# Designing a minibinder for ribosomal protein L14e

How can one small protein suit a surface that is both oily and charged? This site on the archaeal 50S ribosomal protein L14e mixes aromatic and aliphatic side chains with lysines and arginines. A partner must cover the former without stranding the latter.

Target: MAAIEPGRVCYKTRGREAGKKVVVLELQNLYATVVGKGGKKEKCNIRHLFPLKEKIDVNVPVEEIIKKL

Starting binder, 94 residues: HSEEEEEIFRLFEKFNEALVDVAEEIGLESLSSRKRRRFLRLYSRLTDAFETTNDPERLKRVARETISEIFEEFGLSEELFEEILEQVERAFSQ

Predicted starting complex, target first:
Amino acid sequence: MAAIEPGRVCYKTRGREAGKKVVVLELQNLYATVVGKGGKKEKCNIRHLFPLKEKIDVNVPVEEIIKKL
Amino acid sequence: HSEEEEEIFRLFEKFNEALVDVAEEIGLESLSSRKRRRFLRLYSRLTDAFETTNDPERLKRVARETISEIFEEFGLSEELFEEILEQVERAFSQ
Repeated sequence: MAAIEPGRVCYKTRGREAGKKVVVLELQNLYATVVGKGGKKEKCNIRHLFPLKEKIDVNVPVEEIIKKL
Repeated sequence: HSEEEEEIFRLFEKFNEALVDVAEEIGLESLSSRKRRRFLRLYSRLTDAFETTNDPERLKRVARETISEIFEEFGLSEELFEEILEQVERAFSQ
């Protein structure tokens, strides 16, 4: 099953950035730290993420992570 | 109080699982940006409801309406639609 967890690729579901892909780096309660192609980490409410089946390795530098998005 | 929240969370998880399966069937990642955002907007209506109410009847109604719109708009089979609705009814009966 696709769950919100580190490495999970998701679509953002809210606001101007709805439809953009991000990957989850870590979880803190109801928020996830995510990163998209722009390479900036941000916090996002986990209920505002739609999980996809894809997981990627996040124990590497961000520059490597964003190449896979 | 805590038990009600756990039941609502479990119900949300079941809907989420179903919608992930729907996303696979429609090829969400292959859709145009416009259609993909439309799907995500419909999903957002469901998550908004789960964030704003603990009323099972209201949640059930929003879920049925949202799933119906997804199936109509993306042309999914009636068999999958009926199966998901049956799961919804079963979850609310517990």

All structures and binding outcomes here come from prediction, not measurement. Each variant is built on, and compared with, the best design so far, called the parent sequence. Mutations are always in the binder.

## 1. R36F, D48E, F50R

Are these mutations a good or bad idea for binding?

Result: Bad; predicted binding drops sharply. In the parent sequence, helix 2 rests R36 on target Y11 and pairs D48 with target R14, while the binder's own F50 grazes target R47. The variant has no reliable placement, so the cause is unclear.

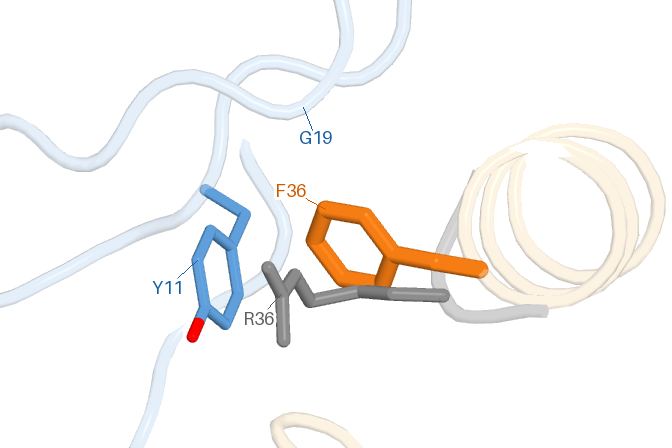
R36F near target Y11 and G19, with the old side chain gray, the new one orange and target residues blue. Dashes in these pictures mark polar contacts in a single prediction; only those that persist from model to model count as bonds in the text.

## 2. E29D, F39L, E51R

What is the verdict: help, hindrance or neither?

Result: A major hindrance, as modelled. Loop residue E29 normally pairs with target K21, while F39 and E51 touch target F50 and R47. No dependable complex emerges. Shorter side chains may fall short, and arginine may repel target R47.

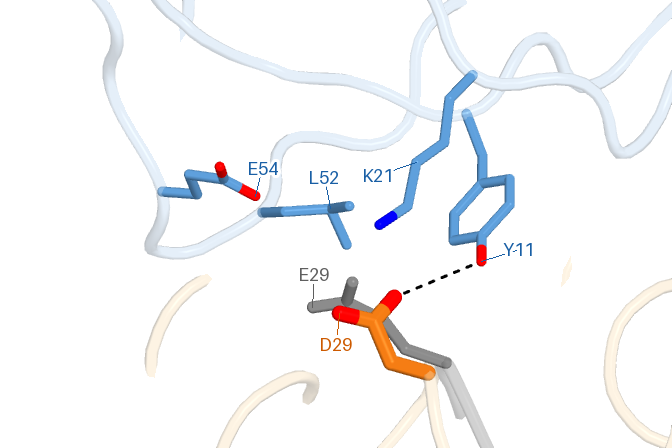
E29D with target Y11, K21, L52 and E54.

## 3. E13H, N16V, E78Q

Is this variant a worse binder than the parent sequence?

Result: No, it is predicted to bind better. In helix 1, N16 only brushes target F50 and P51, whereas valine settles against P51, plausibly a better nonpolar match. Positions 13 and 78 make no lasting contact, and binder E51 gains a salt bridge to target R14. All three mutations carry forward.

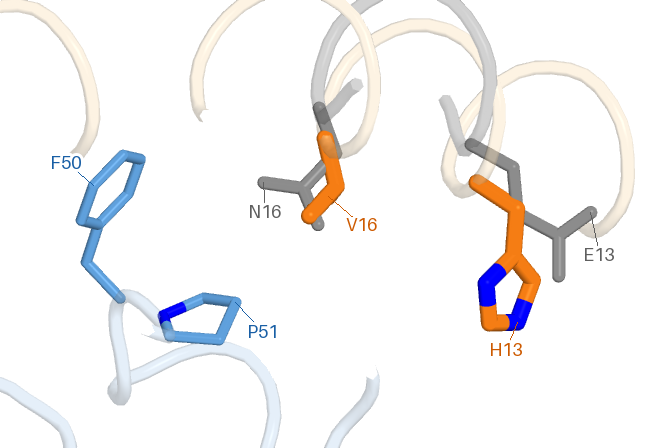
N16V and E13H, with target F50 and P51.

## 4. E17S, A18I, L28I

Do these mutations compromise binding?

Result: They don't; they strengthen predicted binding. S17 still touches target M1, I28 still covers target Y11 and F50, and I18 stays off the interface. Binder R36 gains a hydrogen bond to target Y11, while binder L19 loosens from target F50. These small shifts leave the gain largely unexplained. All three join the parent sequence.

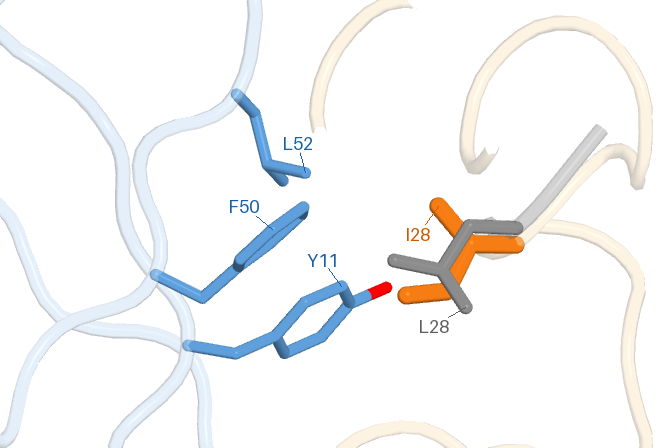
L28I beside target Y11, F50 and L52.

## 5. F9L, V20A, S44R

Would binding suffer with these mutations?

Result: No, it is expected to hold steady. Alanine retreats from target A2, F50, P51 and K53. R44 gives up serine's hydrogen bonds to target T13 and R14, placing like charges together. Meanwhile, L9 skims the target and binder F12 gains contact with target I4 and I46. Gains and losses may cancel; the parent sequence stays.

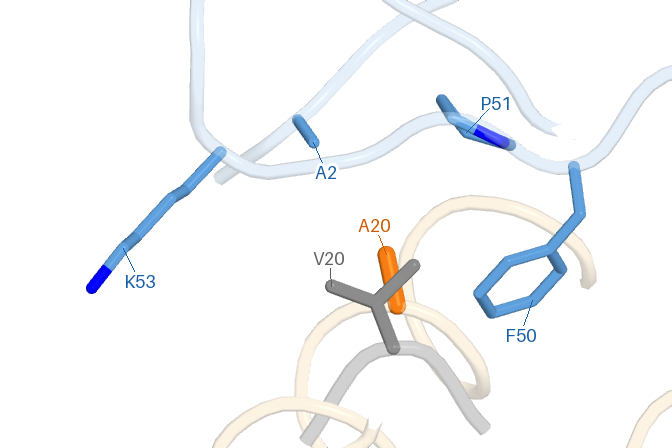
V20A facing target A2, F50, P51 and K53.

## 6. I28R, E29L, D48P

Good idea or bad idea?

Result: Bad; computed binding falls steeply, with no trustworthy pose. Arginine puts charge where I28 covers target Y11 and F50. The other mutations remove the acids paired with target K21 and R14, and proline may also distort helix 2.

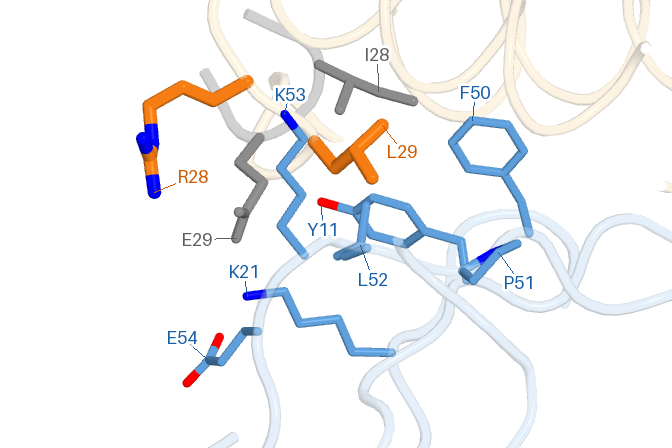
E29L and I28R laid onto the earlier design's pose, near target Y11, K21 and F50.

## 7. V16D, V20I, E51D

Do these help, hinder or do neither?

Result: They hinder predicted binding. D16 hardly reaches target P51, and I20 keeps target F50 and P51 but loses A2 and K53. D51 forms a salt bridge with target R47, apparently too little compensation for the lost packing. The parent sequence stands.

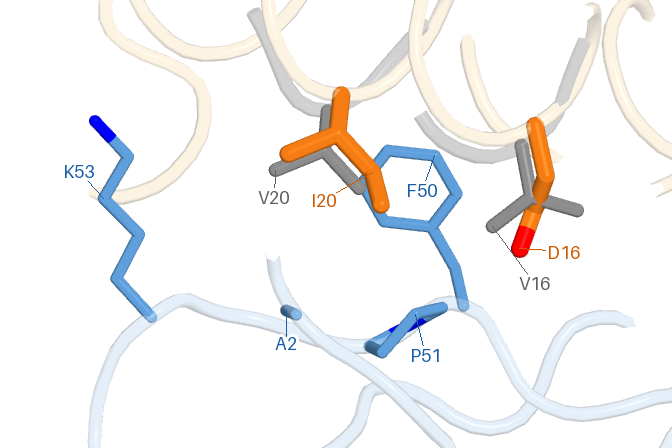
V20I and V16D with target A2, F50, P51 and K53.

## 8. E24Q, E29Y, L40K

Does this variant bind worse than the parent sequence?

Result: Yes, much worse in the model, which cannot place it confidently. Acids disappear beside target K53 and K21, and lysine replaces the leucine lying on target Y11, T13 and F50. Burying a charge there would probably be costly.

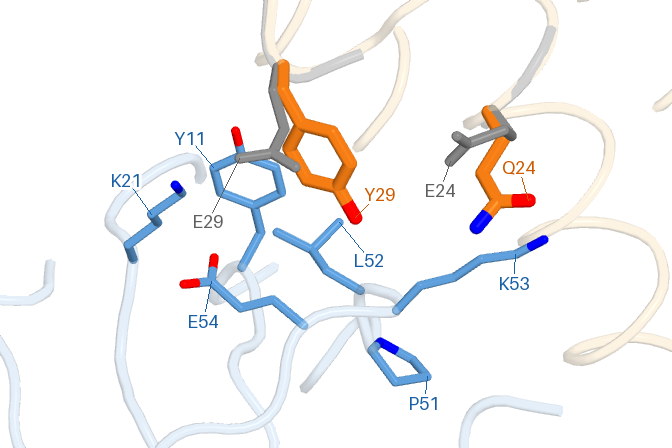
E29Y and E24Q laid onto the earlier design's pose, near target Y11, K21 and K53.

## 9. E29D, R36Y, L40F

Is binding compromised here?

Result: Yes, predicted binding is severely compromised. D29 trades the salt bridge to target K21 for a hydrogen bond to target Y11, which Y36 and binder I28 no longer contact. F40 keeps leucine's partners and adds target G19, but its bulk may displace its neighbours.

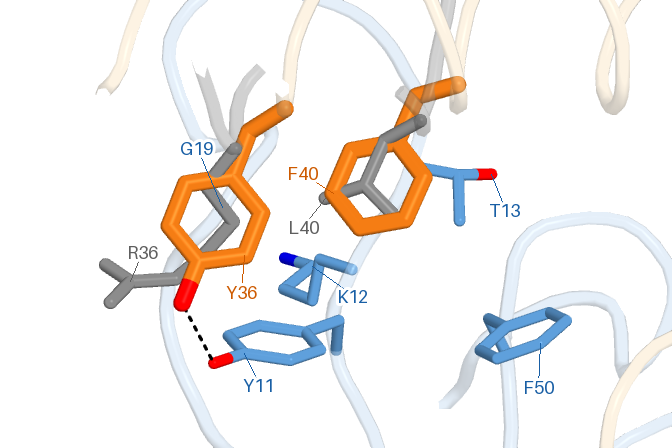
L40F and R36Y around target Y11, T13, G19 and F50.

## 10. L19Y, L40K, T47Q

If these mutations were made, would binding suffer?

Result: Yes, heavily, by prediction. Tyrosine adds bulk where L19 grazes target F50, and glutamine replaces the threonine hydrogen-bonded to target R14. As in variant 8, no credible complex forms, casting suspicion on the shared L40K without isolating it.

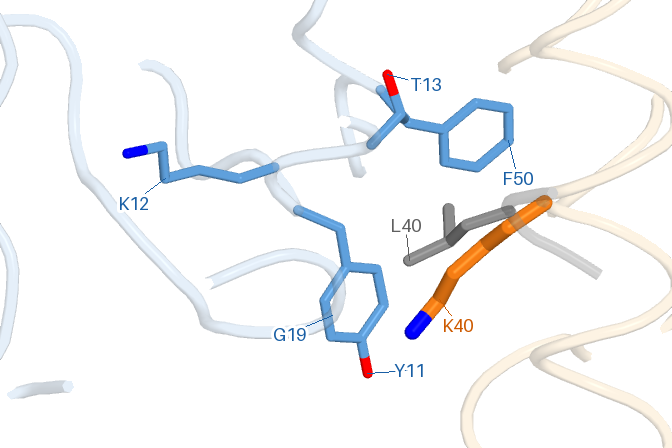
L40K near target Y11, T13 and F50.

## 11. V20F, E24F, E51P

Is this trio a good or bad idea?

Result: Bad; modelled binding drops. F20 touches target A2 and K53 but loses F50 and P51. F24 and P51 in the binder give up their contacts with target K53 and R47. The start of helix 1 gains packing on target L27 and L30, hinting at a shifted fit. The mutations are discarded.

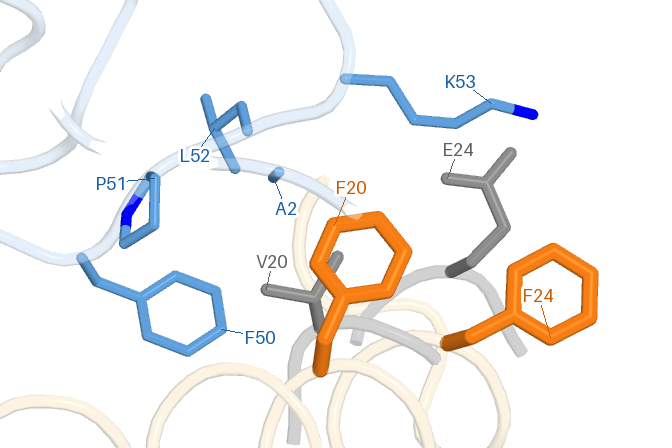
V20F and E24F with target A2, F50, P51 and K53.

## 12. V16G, R36Y, F39W

A help, a hindrance or neither?

Result: A large predicted hindrance, leaving the pose uncertain. Glycine removes the side chain resting on target P51, tyrosine replaces the arginine bonded to target Y11, and tryptophan may crowd target F50. Any of these could be responsible.

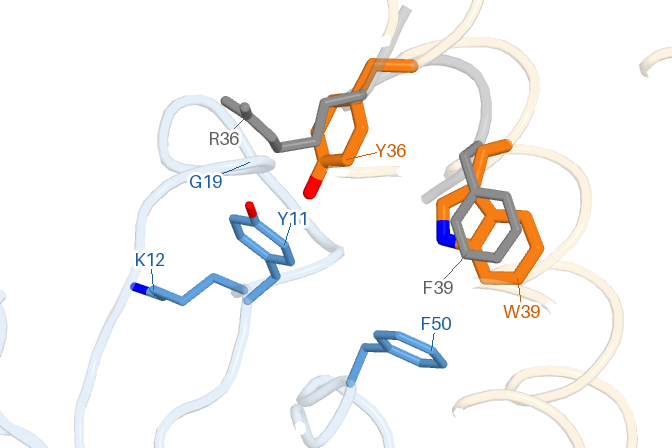
R36Y and F39W near target Y11, G19 and F50.

## 13. A23L, F39L, D48H

Is this a worse binder than the parent sequence?

Result: Yes, it is computed to bind far worse. L23 still meets target F50, but L39 no longer does, and H48 merely brushes target R14 where aspartate made a salt bridge. Helix 2 gains backbone hydrogen bonds to target R14 and R47, which seem insufficient replacements.

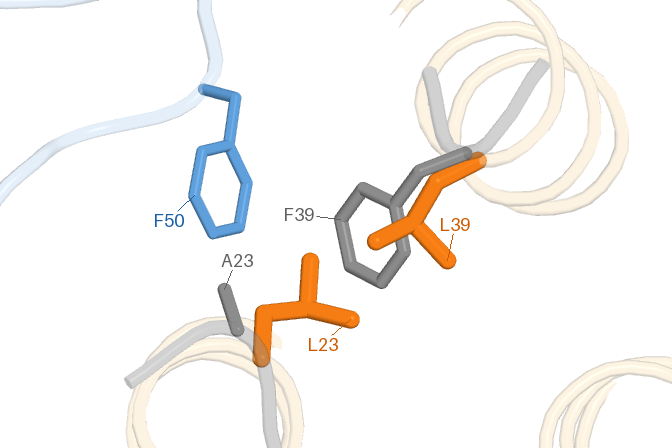
A23L and F39L beside target F50.

## 14. F12R, F39S, L40I

Does this combination compromise binding?

Result: Yes, predicted binding deteriorates greatly, and no reliable pose remains. R12 would bring positive charge near target R47. Serine removes an aromatic partner of target F50, while isoleucine reshapes the neighbouring contact with target Y11 and F50.

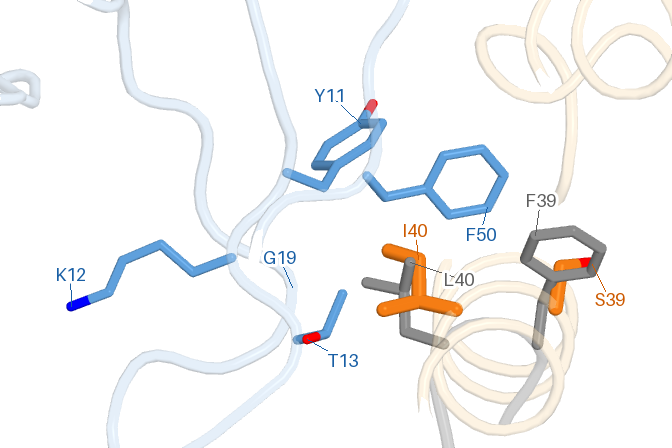
L40I and F39S near target Y11, T13 and F50.

## 15. H1M, F9L, V20A

Would binding suffer from these changes?

Result: No, it is predicted to improve. The binder's new methionine reaches target N29, which histidine does not, and L9 skims target N29, L30 and I46. A20 touches more lightly than valine, perhaps letting helix 1 settle: binder F12 packs against target I4 and I46, and binder S17 bonds to the backbone of target A2.

Variant 5 shares F9L and V20A, so the difference could reflect adding H1M, keeping S44, or both. This becomes the parent sequence.

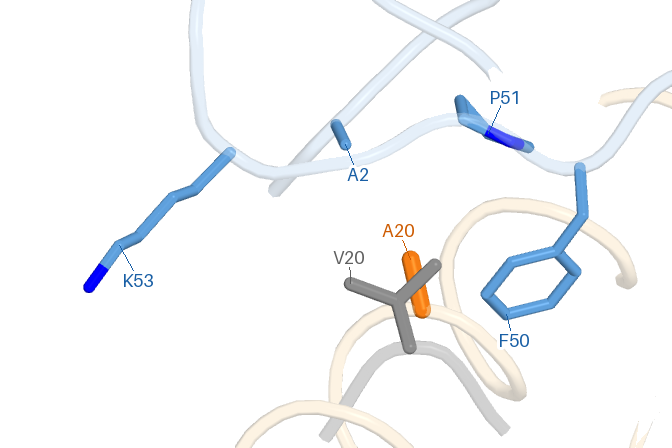
V20A with target A2, F50, P51 and K53.

## 16. F12N, R36L, R37K

Good or bad for binding?

Result: Bad; expected binding declines. N12 abandons target I4 and I46 and only grazes R47. L36 still touches target Y11 but cannot hydrogen-bond to it, and K37 loses arginine's bond to the backbone of target A18. Both packing and polar losses probably matter, and the parent sequence stays.

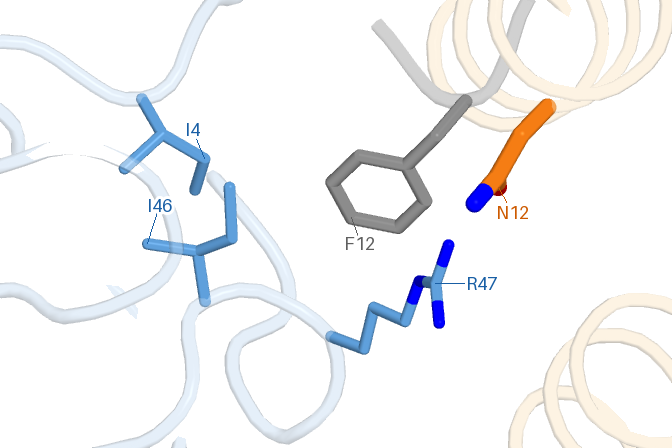
F12N facing target I4, I46 and R47.

## 17. F12T, L40V, S44R

Will these help, hinder or leave binding unchanged?

Result: They greatly hinder predicted binding, with no dependable placement. Threonine and valine shrink the side chains covering target I4 and I46, and Y11 and F50, respectively. Arginine replaces serine's hydrogen bonding to target T13 and R14. Variant 5 tolerates S44R, which suggests that lost packing contributes.

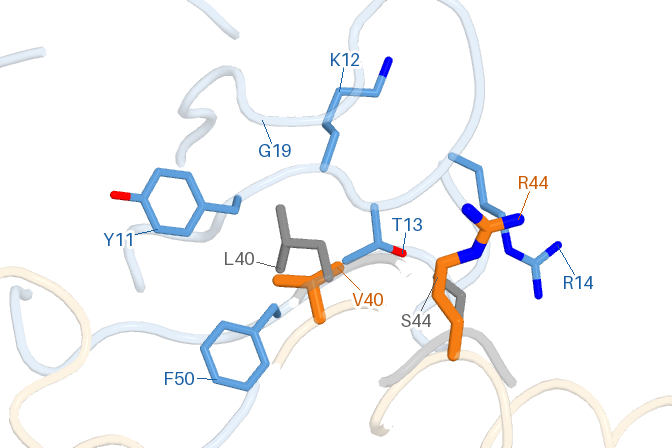
S44R and L40V near target Y11, T13, R14 and F50.

## What this target wants

Variant 15 is the best design, with a confidently modelled interface and far better predicted binding than the start. It carries H1M, F9L, E13H, N16V, E17S, A18I, V20A, L28I and E78Q.

Final sequence: MSEEEEEILRLFHKFVSILADVAEEIGIESLSSRKRRRFLRLYSRLTDAFETTNDPERLKRVARETISEIFEEFGLSQELFEEILEQVERAFSQ

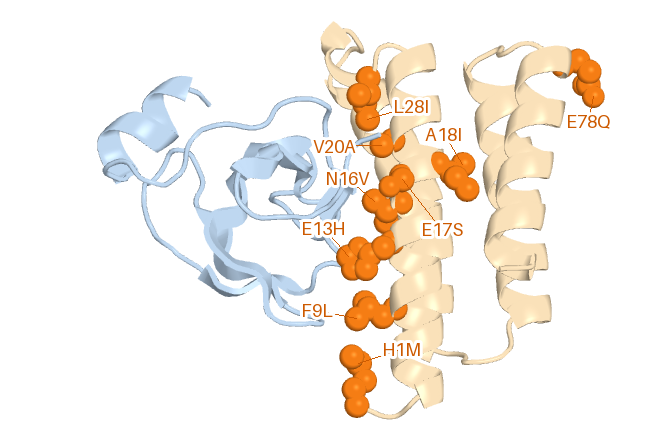
The final complex, with the target pale blue, the binder pale orange and side chains that differ from the start as orange spheres.

Because mutations come in groups, preferences at single positions are inferences. The predictions favor a fitted hydrophobic core, with binder L19, A23, I28, F39, L40 and Y43 around target F50, and I28 and L40 also covering target Y11. Binder F12 and V16 extend this packing to target I4, I46 and P51, while position 20 does well with a small side chain.

Around that core, they favor acids facing the target's bases: binder E24 at K53, E29 at K21, and D48 and E51 at R14. Binder S44 and T47 supply compact hydrogen-bonding groups for target R14, while binder R36 and R37 reach target Y11 and the A18 backbone.

The predictions argue against charging or resizing F39 and L40, putting polar residues at 12, adding bulk at 20, replacing R36, and removing or altering the acids at 29, 48 and 51.